Biochemist: The target is peptidoglycan-N-acetylglucosamine deacetylase from Eubacteriales: MNSALLTIDDFSSKNTPEIVDYLNEKGIKAIFFATGQNVEQYYEEALYAVKNGMVVGNHSYSHPAFSTLSVEECIREMEKCENILAQLYQDAGMERTVKPFRFPYGDKGGGNRQALQKYLRESGFHKVDDTQIAYPWWKENNLDTDIDTFWTFDFEEYKIRPDSDFTRESVWEKMHDADPKVGAALFGENNRHILLLHAHDETEEMLPEYYKVFIEHLLEKGLTFEEPGFL

The starting design is a 79-residue minibinder: SETLLEYMVKNPKGVVISLVLMSMQGDPKGEEQVDELIDLVGDAYDADPGDEDIANMYEDLLDAKEDIEEIAEERKSYR

Predicted starting complex, target first:
Amino acid sequence: MNSALLTIDDFSSKNTPEIVDYLNEKGIKAIFFATGQNVEQYYEEALYAVKNGMVVGNHSYSHPAFSTLSVEECIREMEKCENILAQLYQDAGMERTVKPFRFPYGDKGGGNRQALQKYLRESGFHKVDDTQIAYPWWKENNLDTDIDTFWTFDFEEYKIRPDSDFTRESVWEKMHDADPKVGAALFGENNRHILLLHAHDETEEMLPEYYKVFIEHLLEKGLTFEEPGFL
Amino acid sequence: SETLLEYMVKNPKGVVISLVLMSMQGDPKGEEQVDELIDLVGDAYDADPGDEDIANMYEDLLDAKEDIEEIAEERKSYR
């Protein structure tokens, strides 16, 4: 039986409340990774998600590739977002019990990687429980020891845009690839996943309710969703 | 020693996965090592283009290079 933690990047968005309602209707608890800019722009939508029980983590303030920044610039990006999330939870009247983080693009800062991991540990960021992920490349790339949240499967649905030849069928083919070049086969034998979707209004315009399309297919194939665990 | 090419021959998919993941995480060694392998395996392919294992490895490395280039381009223009 395959199982997964659902994670959703680039929170918040206009479509965020509908995603939240759908997840609650299905009994799926996900982690949203927020950019500070998006929370500022769609604050009421972010507030709705927290009030309705969603876990919201840090995805930097402006979503830069951290390998293009100094350590000081990276820390400023993370802290500015943390301040916004702290205010968001306070305004929601909800206790913030966990502080997960995901690097924009998965870019861990190049030569600054160790300094940034030290900052995450010392600043009390929480590692998502990945102890059931058994892929050799997870450990070989230190994904099991880093504090940030990486992923085993990215739908890449953000690539669905008017000027792109990347379509719903492209995502579908990726979902059914039994031998992917990078990442994990979704429908293997007893696999544990960290899945990556995105909260993007642009994708919603191209493929209405895209998250339902993909999540319901996973459920039909017998994949179960696990609640987030933290180490 | 000749460790990078030996690793590639022993576990082509595992090496390709790790090198693309290194590039995704912002480690320049991913692209550097893919480039090195393209040169080495490309030379072997030129010498024996009928060898299916060499051809498959070469194709996988060229695909990985394309992925790495897309990653870099996406980060310059996409936020």

Where do they meet?

Structural biologist: Every structure here is predicted, and every outcome is computed from those structures rather than measured. Binder helix 2 lays I17, V20, L21 and M24 across the target's W137, F150, W151 and V182, flanked by polar contacts from binder K13 and Q25. Helix 4 and the tail meet the target loop carrying Y105 and D107.

Biochemist: With the start as the current lead, what do G26→Y and R79→F do?

Structural biologist: Both sit in loops. G26 grazes target S67, D107 and G110, and R79 grazes target S62, H63 and Y105. The pair is predicted to be very harmful and is dropped. This variant cannot be placed reliably on the target. Tyrosine may not fit where glycine does, but neither mutation is isolated.

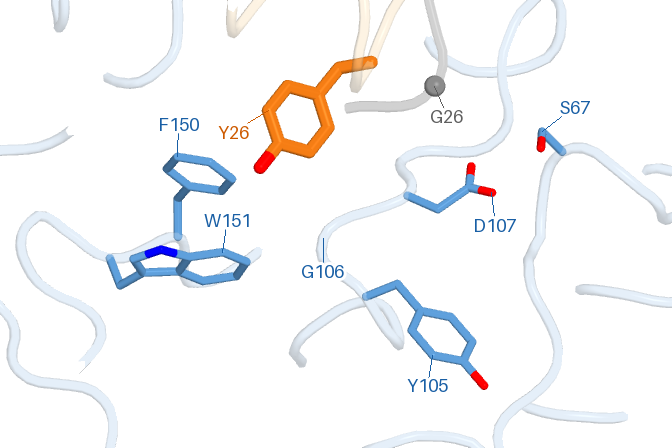
G26→Y near target S67, D107 and W151, with the old residue gray, the new one orange and target residues blue. Throughout, dashed lines are the polar contacts of just the one model drawn; some don't hold up in repeat predictions, and the text doesn't count them.

Biochemist: What about R75→F, in helix 4?

Structural biologist: R75 rests against target A65, Y105 and D107, hydrogen bonds to the Y105 backbone and forms a salt bridge with D107. Replacing it gives a large predicted loss, so the start stays. Phenylalanine keeps those neighbors but makes neither polar interaction, suggesting that packing alone is insufficient beside this aspartate.

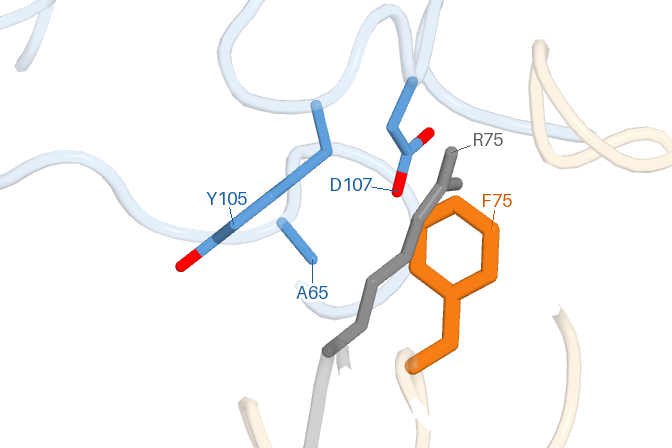
R75→F beside target A65, Y105 and D107.

Biochemist: And R79→H by itself?

Structural biologist: The terminal arginine only skims target S62, H63 and Y105. Histidine is predicted to be harmless, though it is not adopted. It just brushes Y105, so there is probably little interaction to lose or gain.

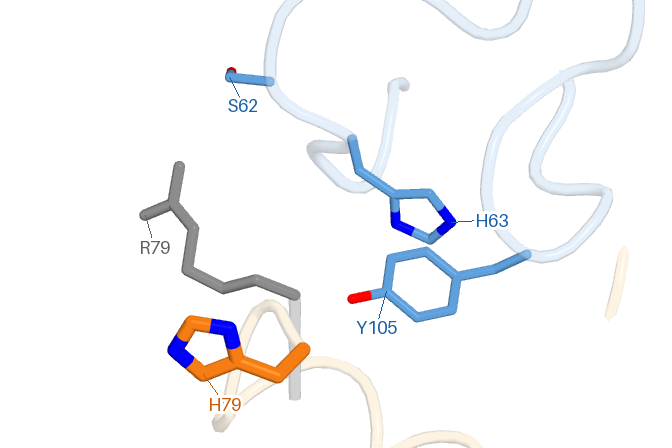
R79→H near target S62, H63 and Y105.

Biochemist: How do K13→R and V16→D fare in helix 2?

Structural biologist: K13 forms a salt bridge with target D179, while V16 lies at the edge of target K181. Together they are computed to be strongly unfavorable and are discarded. No trustworthy arrangement of the complex emerges. Arginine preserves the charge, so I suspect the cost of putting aspartate beside a hydrophobic face, but either mutation could be responsible.

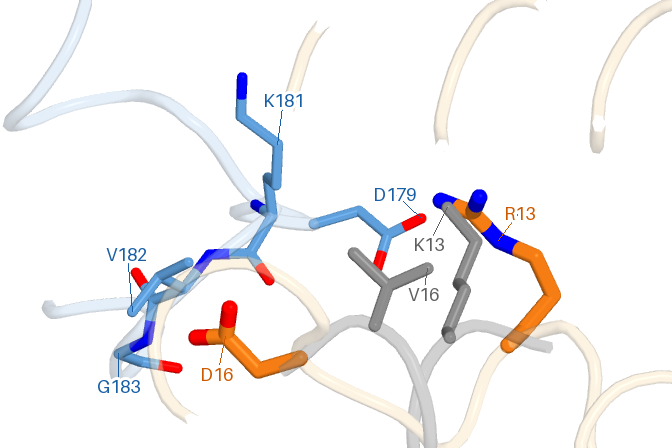
K13→R and V16→D laid onto the earlier design's pose, near target D179, K181 and V182.

Biochemist: What happens with D67→W?

Structural biologist: D67, in helix 4, has no persistent partner on the target. Predicted binding hardly moves, and the current lead stands. Tryptophan lies against target K181 and V182, and binder D63 also reaches K181. However, binder Q25 leaves target F150 and binder R75 leaves target A65, so the changes may cancel.

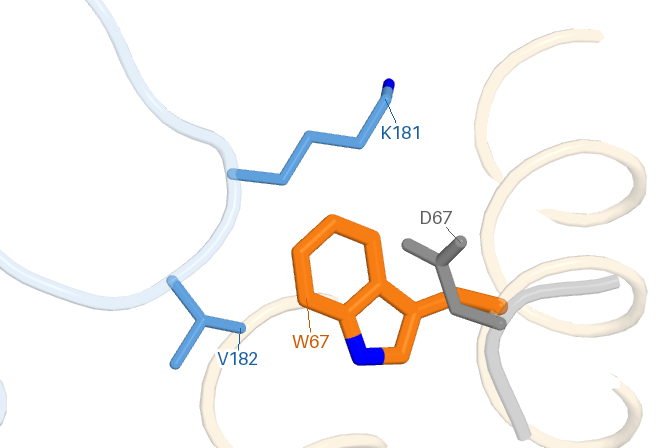
D67→W beside target K181 and V182.

Biochemist: Suppose helix 4 takes D63→E and R75→W.

Structural biologist: D63 only grazes target K181, whereas R75 bonds to the target's Y105 and D107. This variant is expected to hurt badly and is set aside. E63 remains peripheral. W75 touches Y105 and D107 without the polar bonds, and binder Q25 loses its backbone bond to target K108. As with phenylalanine, losing the charge at 75 is the likely cause.

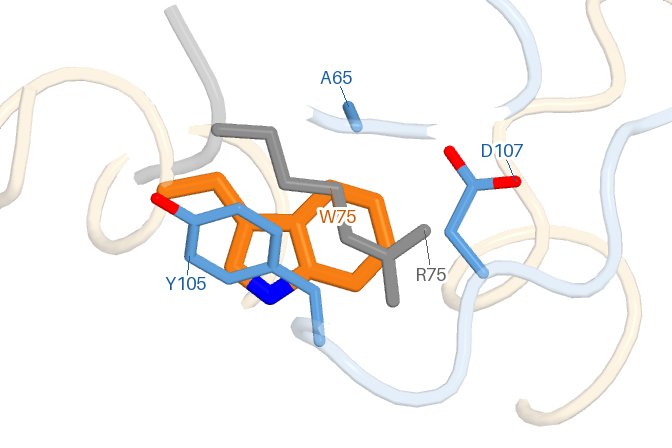
R75→W with target A65, Y105 and D107.

Biochemist: And R75→K?

Structural biologist: Again the starting point is arginine's packing, its bond to the target Y105 backbone and its bridge to target D107. Lysine is predicted to boost binding, and this becomes the current lead. It gives up the backbone bond but retains the packing and salt bridge. Binder M24, Q25 and D60 gain contacts with target G106, G110 and K181, respectively. A slimmer cation may let both helices settle better.

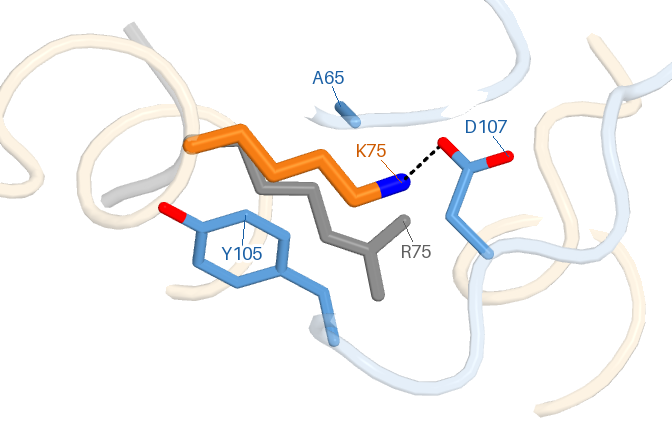
R75→K among target A65, Y105 and D107.

Biochemist: With K75 in place, what of I17→P and Q25→A?

Structural biologist: In helix 2, I17 leans on target W137. Q25 bonds to target K108 and G110, backbone to backbone, and also to target R113. The computed outcome is about even, so neither is taken up here. Proline touches target W137 and V182, while alanine loses R113 but adds a backbone bond to target G109. Proline's usual strain on a helix could be masking a benefit.

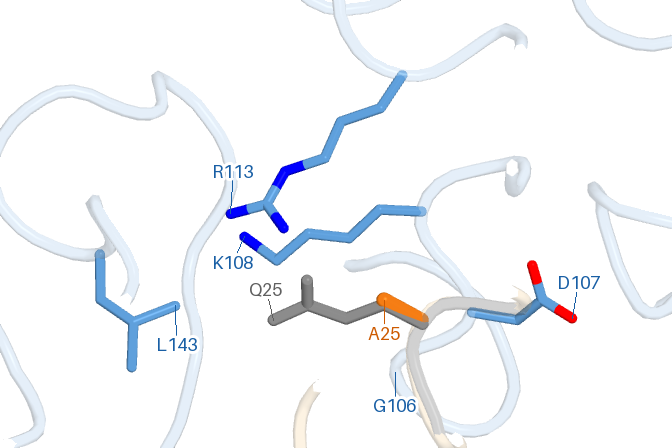
Q25→A near target D107, K108 and R113.

Biochemist: What about I17→Q with M24→K?

Structural biologist: I17 meets target W137, and M24 nestles against target G106, F150 and W151. The pair is predicted to be harmless, leaving the current lead unchanged. Q17 keeps W137, reaches target V182 and bonds to the target G183 backbone, while K24 retains only W151. Gains at 17 may offset thinner packing at 24.

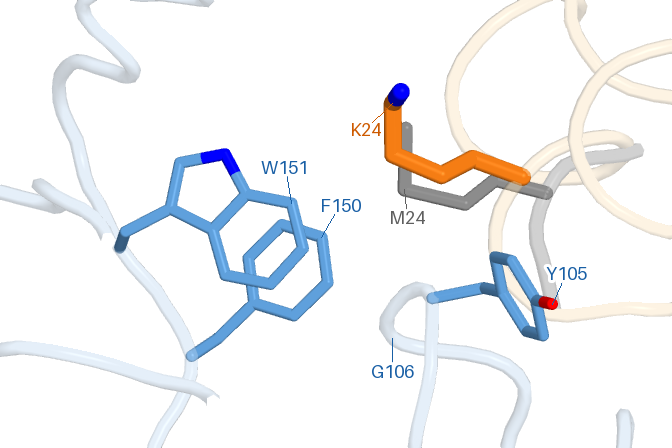
M24→K beside target G106, F150 and W151.

Biochemist: How about D67→E and E70→D in helix 4?

Structural biologist: D67 skims target V182, and E70 pairs with target K159. No real change in binding is expected, and neither is retained. E67 comes close to the like charge of target E156, and the shorter D70 loses the salt bridge. Perhaps solvent screens these charges enough that they matter little.

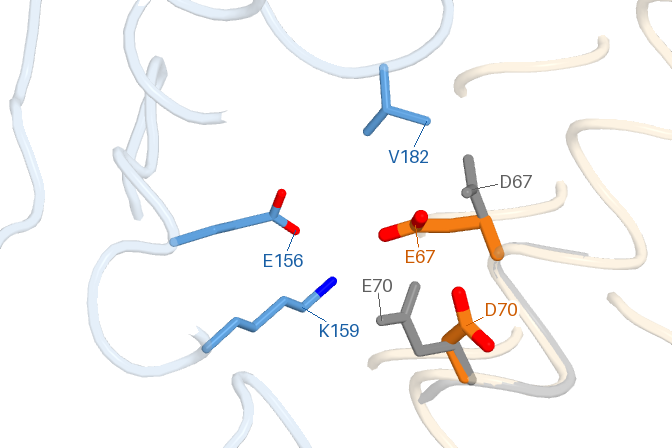
D67→E and E70→D with target E156, K159 and V182.

Biochemist: And K13→Q with V16→M?

Structural biologist: K13 bridges to target D179 and bonds to the target P180 backbone; V16 is marginal to target K181. This is a predicted loss, so both originals stay. Glutamine hydrogen bonds to D179 and P180 but cannot form a salt bridge, and methionine remains marginal. The missing positive charge seems the likelier explanation.

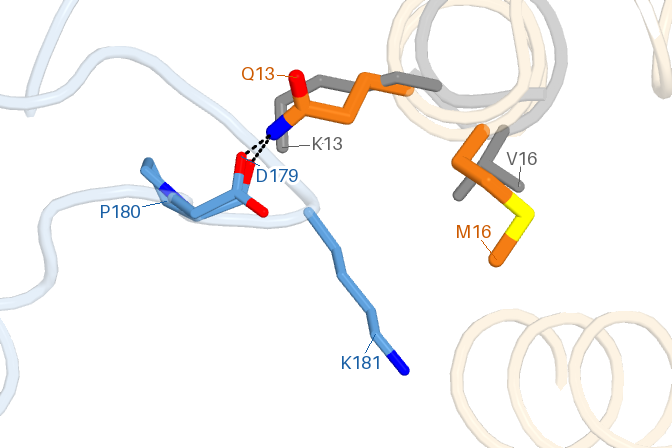
K13→Q and V16→M near target D179, P180 and K181.

Biochemist: What if E74→A accompanies K75→R?

Structural biologist: In helix 4, E74 contacts and hydrogen bonds to target Y158, while K75 holds target A65, Y105 and D107. The combination is predicted to diminish binding and is rejected. Alanine scarcely reaches Y158. Arginine bonds to Y105 and D107, but binder M24 and Q25 lose contacts. Arginine already ranks below lysine, so the cost of alanine itself is uncertain.

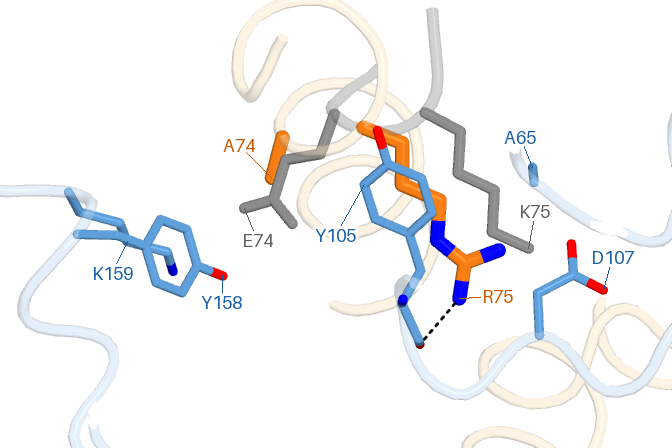
E74→A and K75→R with target Y105, D107 and Y158.

Biochemist: What does I17→V do alone?

Structural biologist: Isoleucine sits against target W137. Valine is computed to be neutral, so I17 remains. The smaller side chain reaches both W137 and target V182, and binder K13 picks up target K181. This patch apparently accepts several shapes.

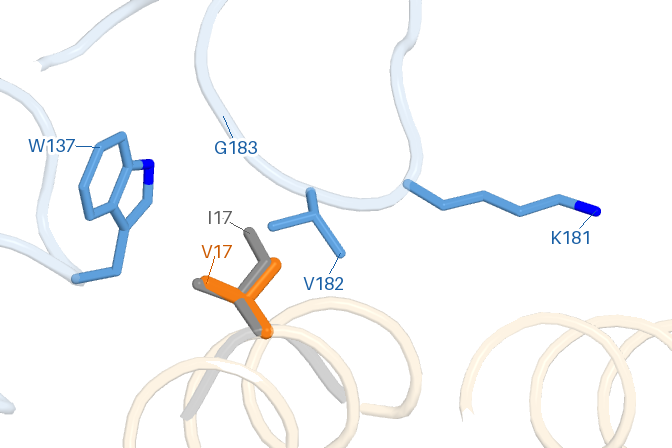
I17→V beside target W137, K181 and V182.

Biochemist: And D60→L together with Y78→H?

Structural biologist: D60, in helix 4, forms a salt bridge with target K181; Y78, in the tail, contacts target H63 and Y105. Predicted binding is much the same, and the variant is passed over. Leucine still touches K181, while histidine only brushes Y105. A new bond from the binder R79 backbone to Y105 may compensate.

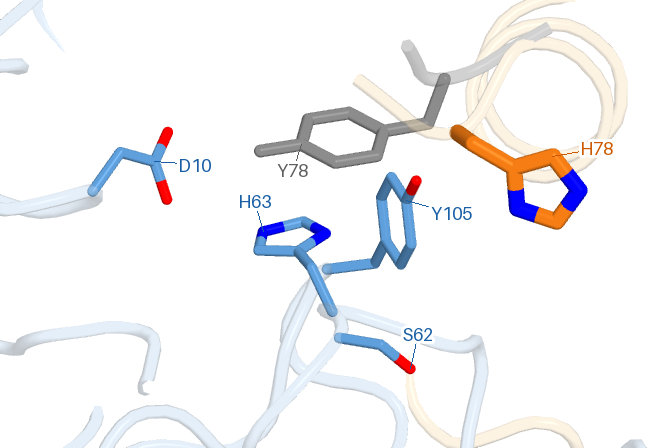
Y78→H near target D10, H63 and Y105.

Biochemist: How do M24→R and D67→M compare with the current lead?

Structural biologist: M24 lies against target G106, F150 and W151, and D67 hardly reaches target V182. The pair is predicted to be helpful, and both are carried forward. Arginine keeps F150 and W151 and hydrogen bonds to the target Y105 backbone, while M67 rests on target K181. Arginine's flat, charged tip plausibly suits aromatic rings beside a backbone carbonyl, and methionine suits lysine's hydrocarbon stem, but the credit cannot be divided.

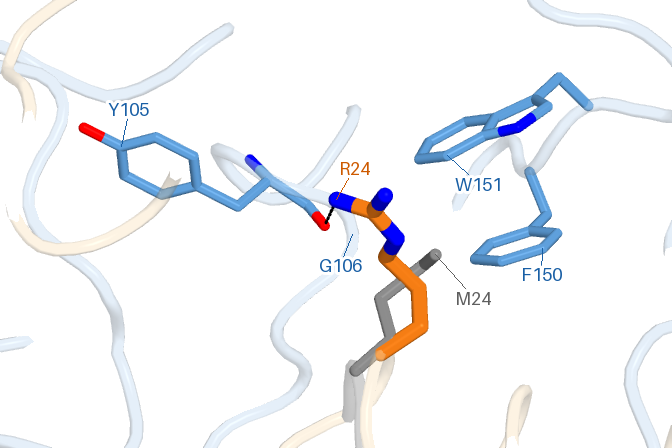
M24→R among target Y105, G106, F150 and W151.

Biochemist: On that background, what do Y7→A and Q25→A do?

Structural biologist: Y7, in helix 1, makes no lasting target contact. Q25 hydrogen bonds to target K108 and R113. The result is a predicted gain, making this the current lead. A7 stays off the interface, while the A25 backbone bonds to those of target K108, G109 and G110. Binder I17 gains target V182, and binder R24 gains target G106. A small residue may let the backbones approach more closely. Still, Q25→A gives no net gain alongside I17→P, and an indirect effect of A7 is possible.

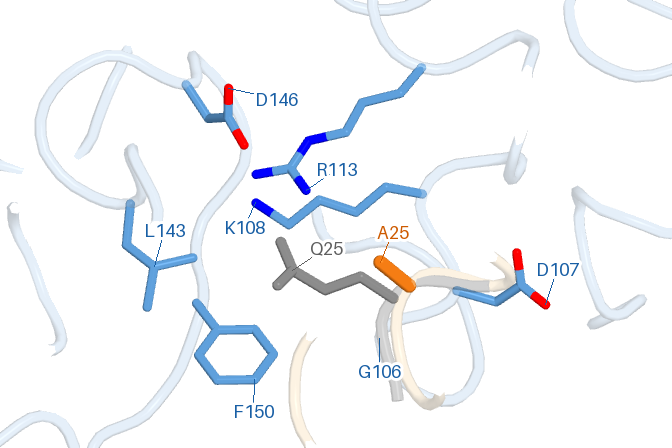
Q25→A with target K108, R113 and F150.

Biochemist: What about S18→A and L21→H in helix 2?

Structural biologist: S18 hydrogen bonds to target N141, and L21 touches target N141 and F150. They are expected neither to help nor to hurt, and are not kept. Alanine loses the bond, but histidine retains leucine's neighbors and adds target W137, possibly an even trade.

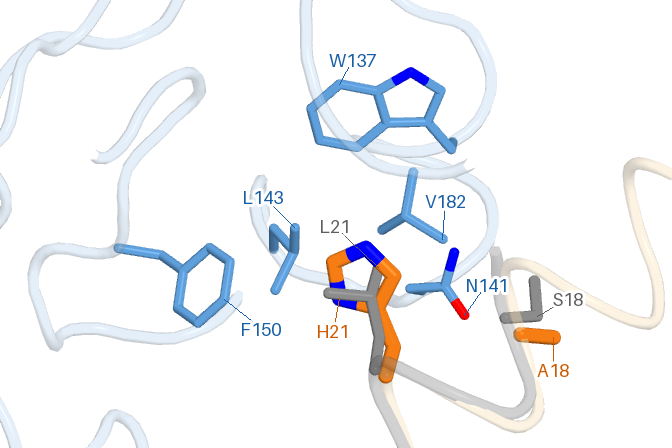
S18→A and L21→H near target W137, N141 and F150.

Biochemist: And R79→K?

Structural biologist: In the current lead, R79 rests against target D10 and H63. Lysine is predicted to be harmless but no better, so arginine stays. K79 only skims target S62 and H63, while binder Y78 gains hydrogen bonds to target D10 and H200 and contact with target Y105. The tail seems able to rearrange at little cost.

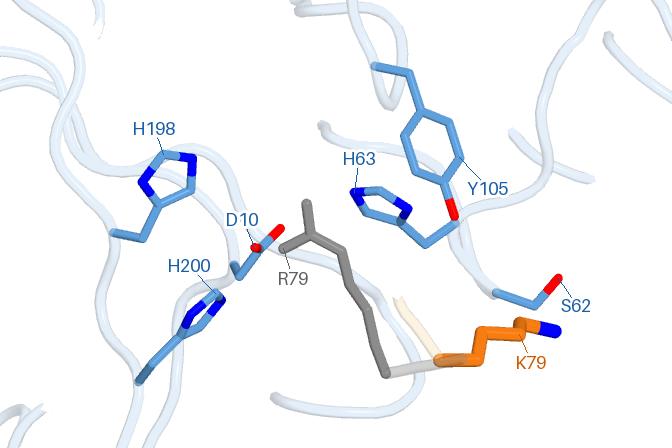
R79→K near target D10, H63, Y105 and H200.

Biochemist: Which design comes out best overall?

Structural biologist: The one carrying Y7→A, M24→R, Q25→A, D67→M and R75→K, a large predicted gain over the start with a confidently modelled interface: SETLLEAMVKNPKGVVISLVLMSRAGDPKGEEQVDELIDLVGDAYDADPGDEDIANMYEDLLDAKEMIEEIAEEKKSYR

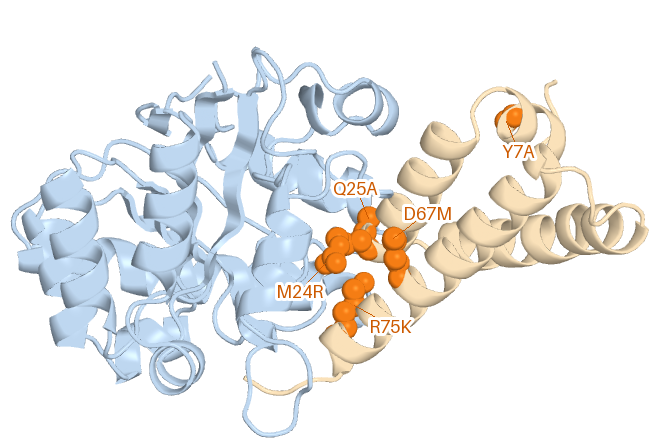
The whole final complex, with the target pale blue, the binder pale orange and side chains that differ from the start as orange spheres.

Biochemist: So what does this target want from a binder?

Structural biologist: The predictions favor positive charges facing its aspartates. The clearest case is binder position 75, opposite target D107, where lysine outranks arginine. Lysine at binder position 13, opposite target D179, also appears to matter.

Along helix 2, they favor packing from positions 17, 20 and 21 over the target's W137, F150 and V182, with considerable latitude at 17 and 21. Paired mutations support arginine at 24 against target F150 and W151, alanine at 25 with its backbone bonded to the target's K108 to G110 loop, and methionine at 67 against target K181 and V182. Binder E74 is sensible to keep for its bond to target Y158, while positions 60, 70, 78 and 79 look more forgiving.

The predictions argue most clearly against aromatic residues at binder position 75. Removing the charge at 13, placing aspartate at 16 and putting a bulky residue at 26 also look risky, though each is seen only alongside another mutation.